The chemical problem at this site is that charges of both signs sit among aromatic and leucine side chains, on a surface made of helices and loops. A binder has to cover nonpolar groups without stranding the charges beside them. The target is an acyl carrier protein from Amycolatopsis, and the binder is a nanobody. All structures and binding outcomes here are computed, and none has been measured.

Target sequence: MNELAATDRESVCRWLTEHIARHRKADPATIGPDVPLAAYGLDSVLAVTLVADIEERYDLLLEPDTLWEYRTIALLADLVSARLNATTDSPGPG

Starting nanobody: QVQLVESGGGLVQVGGSLRLSCVVSGSDFGRKLIGWYRQAPGKRREMVADIDSTLYIDYAGSVKGRFTISRDNAKKTSYLQMNNVKPEDTGVYYCRLGIRLSYWGQGTQVTVSS

Predicted starting complex, target first:
Amino acid sequence: MNELAATDRESVCRWLTEHIARHRKADPATIGPDVPLAAYGLDSVLAVTLVADIEERYDLLLEPDTLWEYRTIALLADLVSARLNATTDSPGPG
Amino acid sequence: QVQLVESGGGLVQVGGSLRLSCVVSGSDFGRKLIGWYRQAPGKRREMVADIDSTLYIDYAGSVKGRFTISRDNAKKTSYLQMNNVKPEDTGVYYCRLGIRLSYWGQGTQVTVSS
């Protein structure tokens, strides 16, 4: 079966992990999917930037307060992958 | 209207090198992820590499260390440098722009011969 990269939960988790690690200049291996993002030093400016980066990468529109509810990489990955897969059985059937 | 045109495919000997190009028109190229996929005879299409607007790169394990993806936003072009090619690299290579709303090129054939 065809699998389109970047739309599944695992891919989103991996990107979020690497993205946060890059901003914090940390080893991705030290970034845990169930750790509250605030523990990595995300202040309000960095939170807005993260949401904007997710929107740009995935072609999504997210609520401004997304990180209040989706406070971990795992929760964000659930949200993003659900939004990507909510477009019918993929955009493909037209 | 968004169009993606791949070029650079052809015949290459095992161990050789080839550079693919994907020129994009009609899009905000610099803000979007661009990726390369391939489909070998009898196999499903698979991701090879992608690069996003922040220059974050992801490679398939089978090509890591041998292939390099890059982008030139001024030319709205992505490149796939294929080094040390193997027979299993044979297939049609496609570029893809975007994730949720994505566009595909027509593909360019790469054939690795011994």

Numbering runs sequentially along each chain, with no antibody scheme. Residues belong to the binder unless labelled as the target's. Each design is made from, and compared with, the best so far, called the working design.

The first edit is R to Q at position 100 in CDR3, where arginine hydrogen-bonds to the backbone of target D59 and lies against target L84 and T87. Predicted affinity decreases. Glutamine reaches target L60 and hydrogen-bonds to target T87, but the backbone bond goes, as does one between D52 and target W15. In this pose, the losses may outweigh the gains.

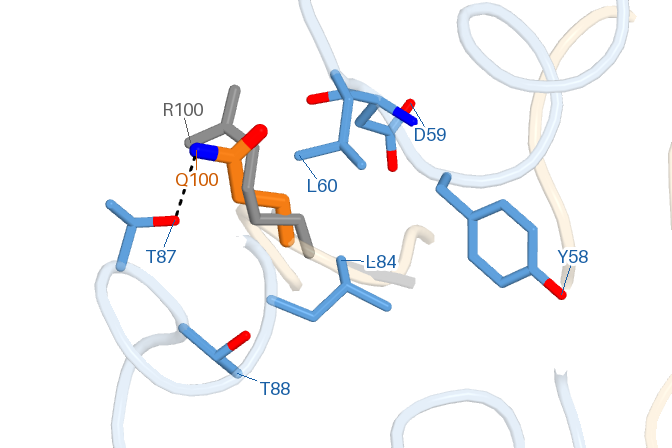
R to Q at position 100 near target D59, L60 and T87, with the old side chain gray, the new one orange and target residues blue. Only one of the repeated predictions is pictured each time, with dashes for its possible hydrogen bonds; the discussion ignores those that don't recur across predictions.

In CDR1, L to I at position 33 changes a residue that only grazes target R57. The design scores about level, and leucine stays. Isoleucine makes the same glancing contact, so moving the branch seems to matter little.

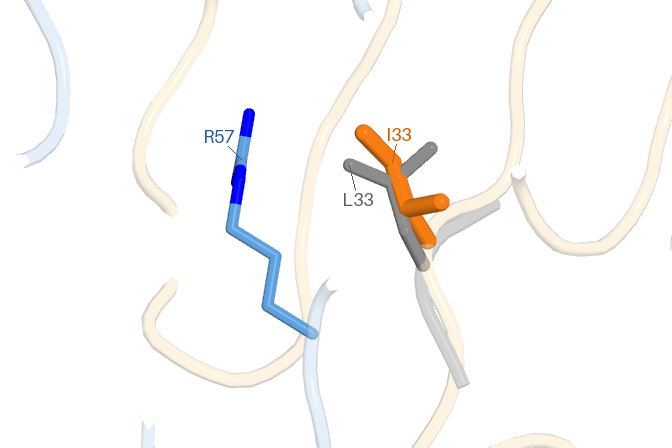
L to I at position 33, beside target R57.

G to D at position 98 puts an acid in CDR3 where glycine brushes target D59. This design is predicted to bind worse. It yields no reliable pose, though repulsion between the two carboxylates is a plausible cause.

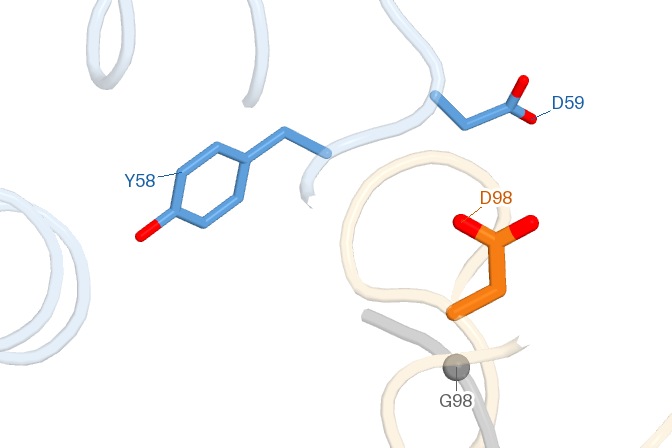
G to D at position 98, with target Y58 and D59.

Next door, I to Y at position 99 replaces a side chain resting on target A6, R57, Y58 and L84. Predicted affinity increases, and this becomes the working design. The binder shifts: tyrosine covers target Y58 and L84, its backbone hydrogen-bonds to target D59, and R100 pairs backbones with target Y58. The new bonds may more than repay the lost contact between M47 and target A5.

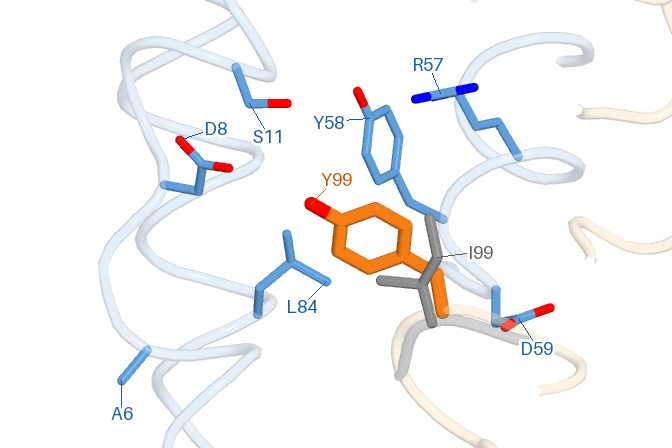
I to Y at position 99, among target Y58, D59 and L84.

One design combines R to T at position 31, D to N at 58, Y to G at 99 and R to S at 100. R31 skims target E56, D58 forms a salt bridge with target R14, and Y99 and R100 hold target Y58, D59 and L84. It scores far below the working design. No pose is dependable; losing a charge pair and two large CDR3 side chains could explain the drop, but no edit can be singled out.

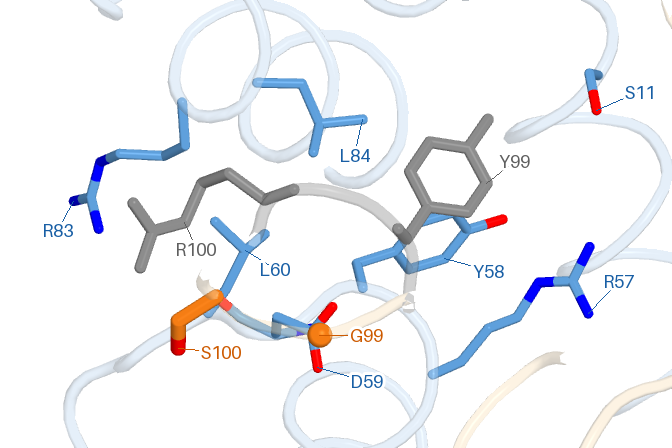
R to S at position 100 and Y to G at 99, laid onto the earlier pose near target Y58, D59 and L84.

Y to L at position 99 trades the ring lying on target Y58 and L84 for an aliphatic group. The result is predicted to bind worse. Leucine meets target T7 and Y58 in a shifted pose, and the R100 backbone loses its bond to target D59. With the loop as it stands, tyrosine appears to position the backbone better.

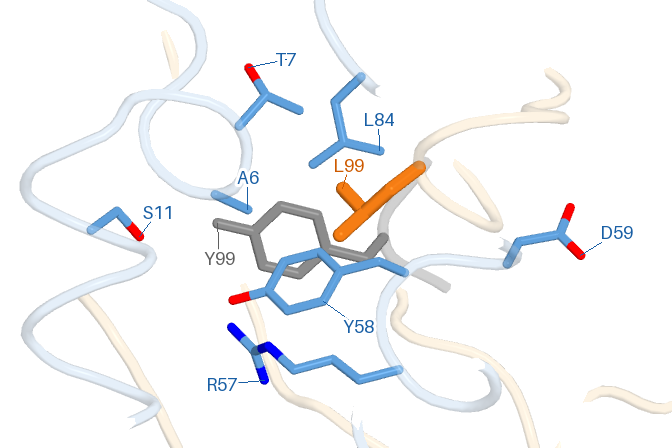
Y to L at position 99, with target T7, Y58 and L84.

In CDR2, Y to L at position 56 alters a contact with target W15 and E18. Predicted affinity falls. Leucine touches target W15, H19 and R22, while D50 gains a salt bridge to target R57 and T54 a backbone bond to target R22. That these gains do not compensate suggests an aromatic ring suits this patch.

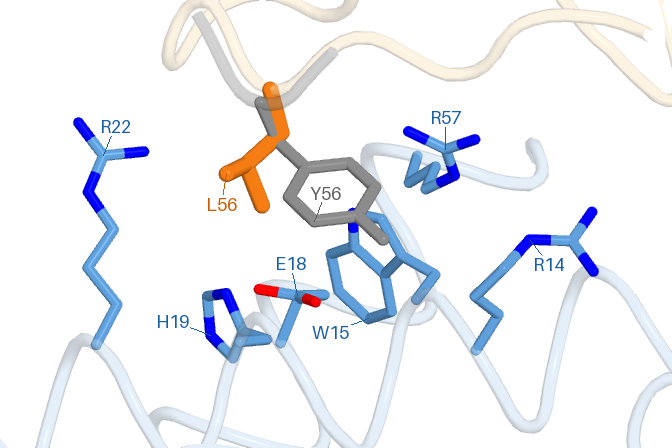
Y to L at position 56, near target W15, E18 and R22.

D to K at position 58 reverses the CDR2 charge paired with target R14. The design scores below the working design. The salt bridge disappears and lysine hardly reaches target S11, although R31 gains contact with target E56. A cation is probably a poor neighbour for the target's arginine.

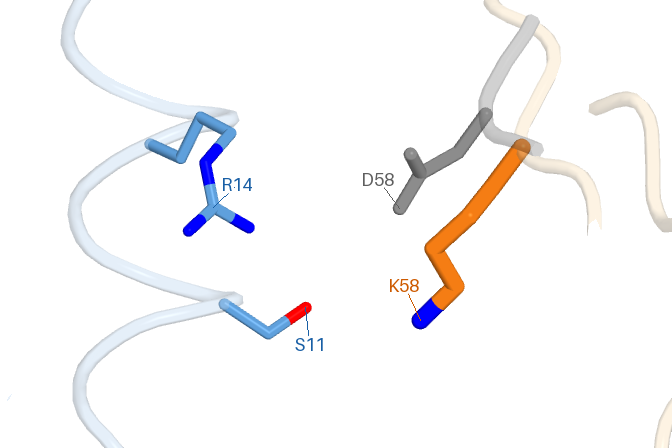
D to K at position 58, with target S11 and R14.

Next come T to S at position 54, L to G at 55, Y to S at 99 and L to G at 101. T54 grazes target R22, L55 has no lasting contact, Y99 sits on target Y58 and L84, and L101 leans on target D59. Predicted affinity decreases sharply. The binder has no trustworthy placement; lost packing and floppier loops may both contribute.

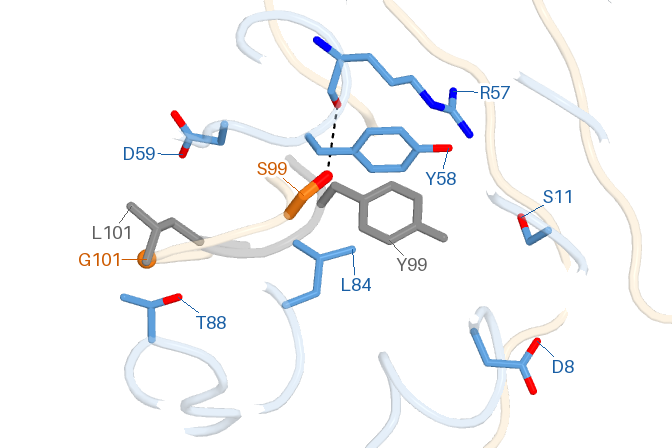
Y to S at position 99 and L to G at 101, near target Y58, D59 and L84.

G to I at position 98 adds a branched hydrocarbon where glycine just reaches target D59. This design is predicted to bind better and is carried forward. The pose moves, and I98 settles on target Y58 and L84. L33 now meets target R57 and Y58, and framework Y37 hydrogen-bonds to target D8. Meanwhile Y99 gives up target Y58 and its bond to target D59, and D52 loses its bond to target W15. Isoleucine seems to take over as the loop's nonpolar anchor.

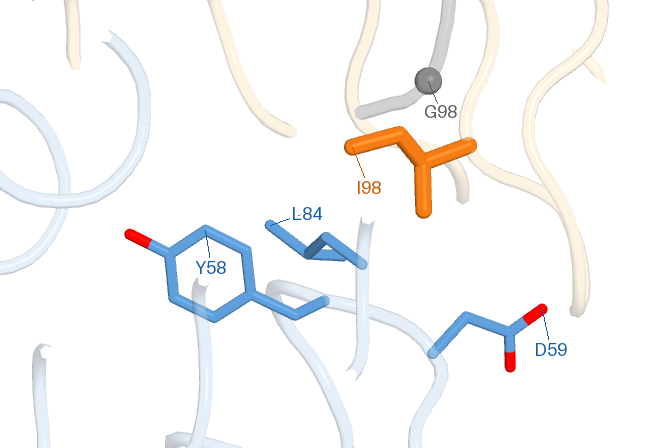
G to I at position 98, with target Y58, D59 and L84.

L to N at position 101 makes a CDR3 residue polar where it lightly touches target T87. Predicted affinity is essentially unchanged, so the edit is not kept. Asparagine hydrogen-bonds to that threonine, perhaps merely replacing bonds to water.

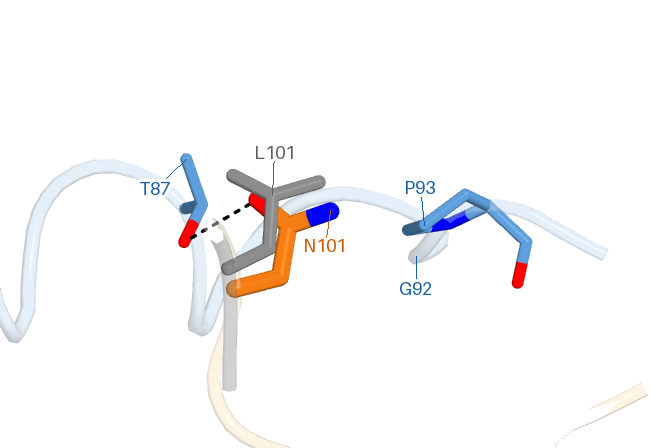
L to N at position 101, near target T87 and G92.

Another combination is D to E at position 50, R to H at 96, I to G at 98 and Y to H at 99. D50 in CDR2 bonds to target S11 and R57, and R96 in CDR3 to target D8 and the target L84 backbone. I98 covers target Y58 and L84, while Y99 only skims target D59. The design is predicted to bind far worse. With no credible pose, the cause is uncertain, but two salt bridges and the nonpolar anchor are put at risk together.

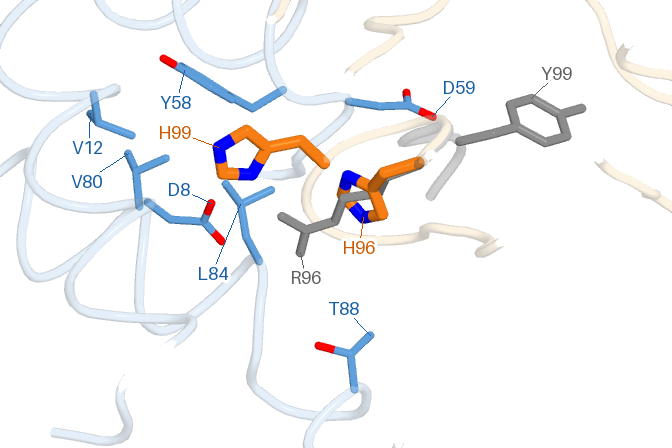
Y to H at position 99 and R to H at 96, laid onto the earlier pose near target D8, D59 and L84.

Y to F at position 59 removes a hydroxyl from a CDR2 residue at the fringe of target R14. The two designs score about alike, and tyrosine remains. Phenylalanine is equally peripheral, and I98 loses contact with target Y58 at no evident cost.

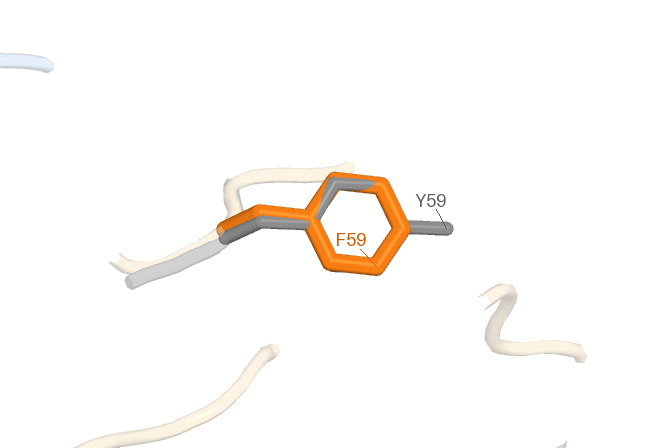
Y to F at position 59, with no target residue close enough to draw.

D to Q at position 50 comes with S to K at 53, R to S at 96 and I to L at 98. D50 and R96 form salt bridges with target R57 and D8 respectively, S53 brushes target E56, and I98 rests on target Y58 and L84. This set scores far below the working design. Both bridges vanish, and L98 lies on target D59 in a shifted pose. K32, Y37 and M47 also lose their bonds to target D59, D8 and T7. The polar network appears to unravel, though blame cannot be divided.

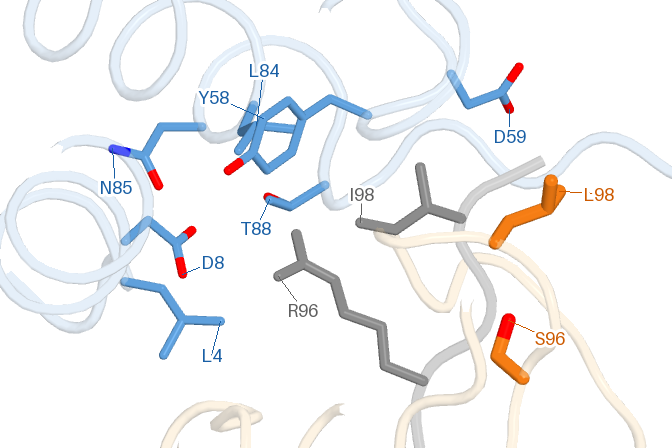
I to L at position 98 and R to S at 96, with target D8, Y58, D59 and L84.

D to R at position 52 swaps the charge of a CDR2 residue salt-bridged to target R57. Predicted affinity drops steeply. No convincing pose emerges, and the likely reason is a bulky cation facing another cation.

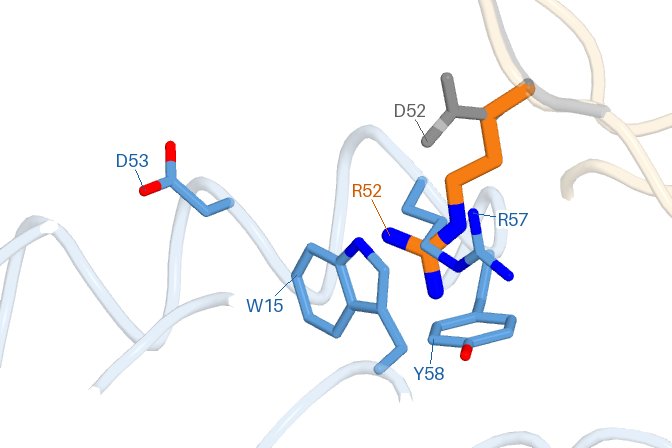
D to R at position 52, laid onto the earlier pose near target W15 and R57.

K to R at position 32 is joined by Y to S at 99, R to Q at 100 and L to N at 101. Target D59 has a salt bridge from K32 in CDR1, a faint contact from Y99 and a backbone bond from R100, while L101 grazes target T87. The combination scores above the working design and replaces it. R32 keeps the bridge, S99 lies against target D59, Q100 meets target L60, and N101 remains marginal. No edit can take sole credit. Q100 alone lowers predicted affinity in the starting design, so context probably matters.

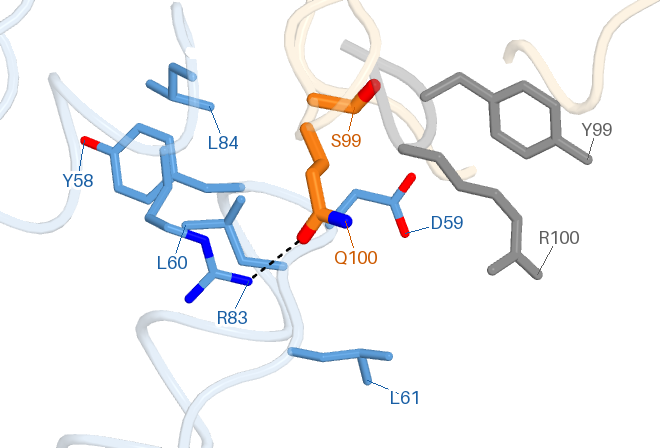
R to Q at position 100 and Y to S at 99 near target D59 and L60, with the old binder laid onto the new pose.

S to G at position 99 removes the side chain from a residue lying against target D59. Predicted affinity increases, and the edit is kept. Glycine only brushes the target, but Q100 gains a backbone-to-backbone hydrogen bond with target D59. With I98 supplying the packing, glycine's flexibility may let the loop make that bond.

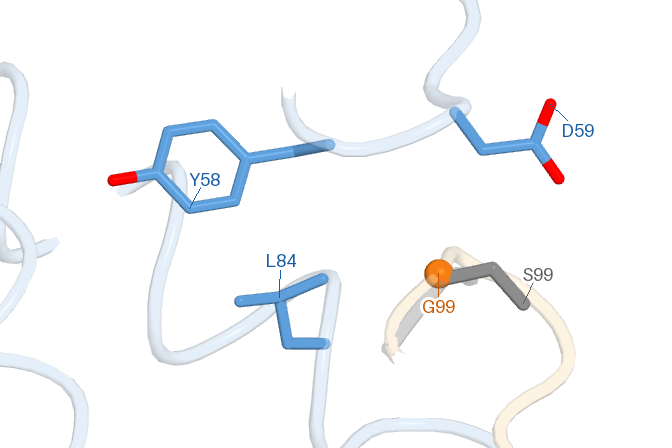
S to G at position 99, with target Y58, D59 and L84.

This is the best design overall, carrying R32, I98, G99, Q100 and N101. It is predicted to bind far better than the start, and its modelled interface is confident.

Final nanobody: QVQLVESGGGLVQVGGSLRLSCVVSGSDFGRRLIGWYRQAPGKRREMVADIDSTLYIDYAGSVKGRFTISRDNAKKTSYLQMNNVKPEDTGVYYCRLIGQNSYWGQGTQVTVSS

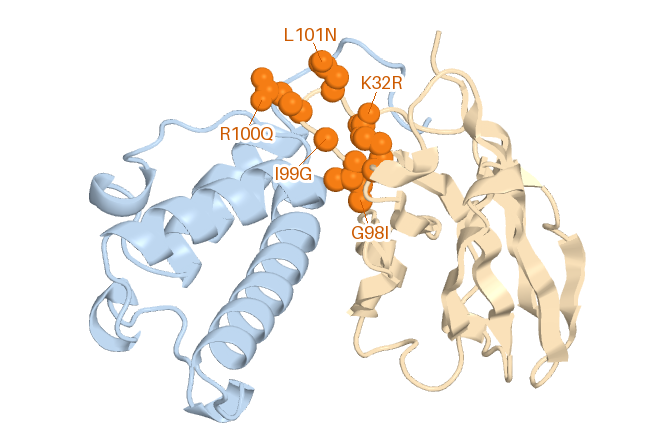
The whole final complex, with the target pale blue, the binder pale orange and side chains that differ from the start as orange spheres.

The predictions favor matched charges around a compact nonpolar anchor. That means acids at 50 and 52 for target R57 and at 58 for target R14, with bases at 32 for target D59 and at 96 for target D8. They favor isoleucine at 98 against target L84, an aliphatic residue at 33 by target R57 and Y58, and tyrosine at 56 against target W15. Framework Y37, R44, R45, M47 and W104 contact the target's N-terminal stretch, though no edit tests them.

Position 99 depends on its neighbours: tyrosine is preferred while 98 is glycine, but glycine is preferred in the final loop, where Q100 pairs backbones with target D59. Binder positions 59 and 101 look tolerant. The things to avoid are a positive charge at 52 or 58, an acid at 98, leucine at 56, and stripping several salt bridges or packing contacts at once.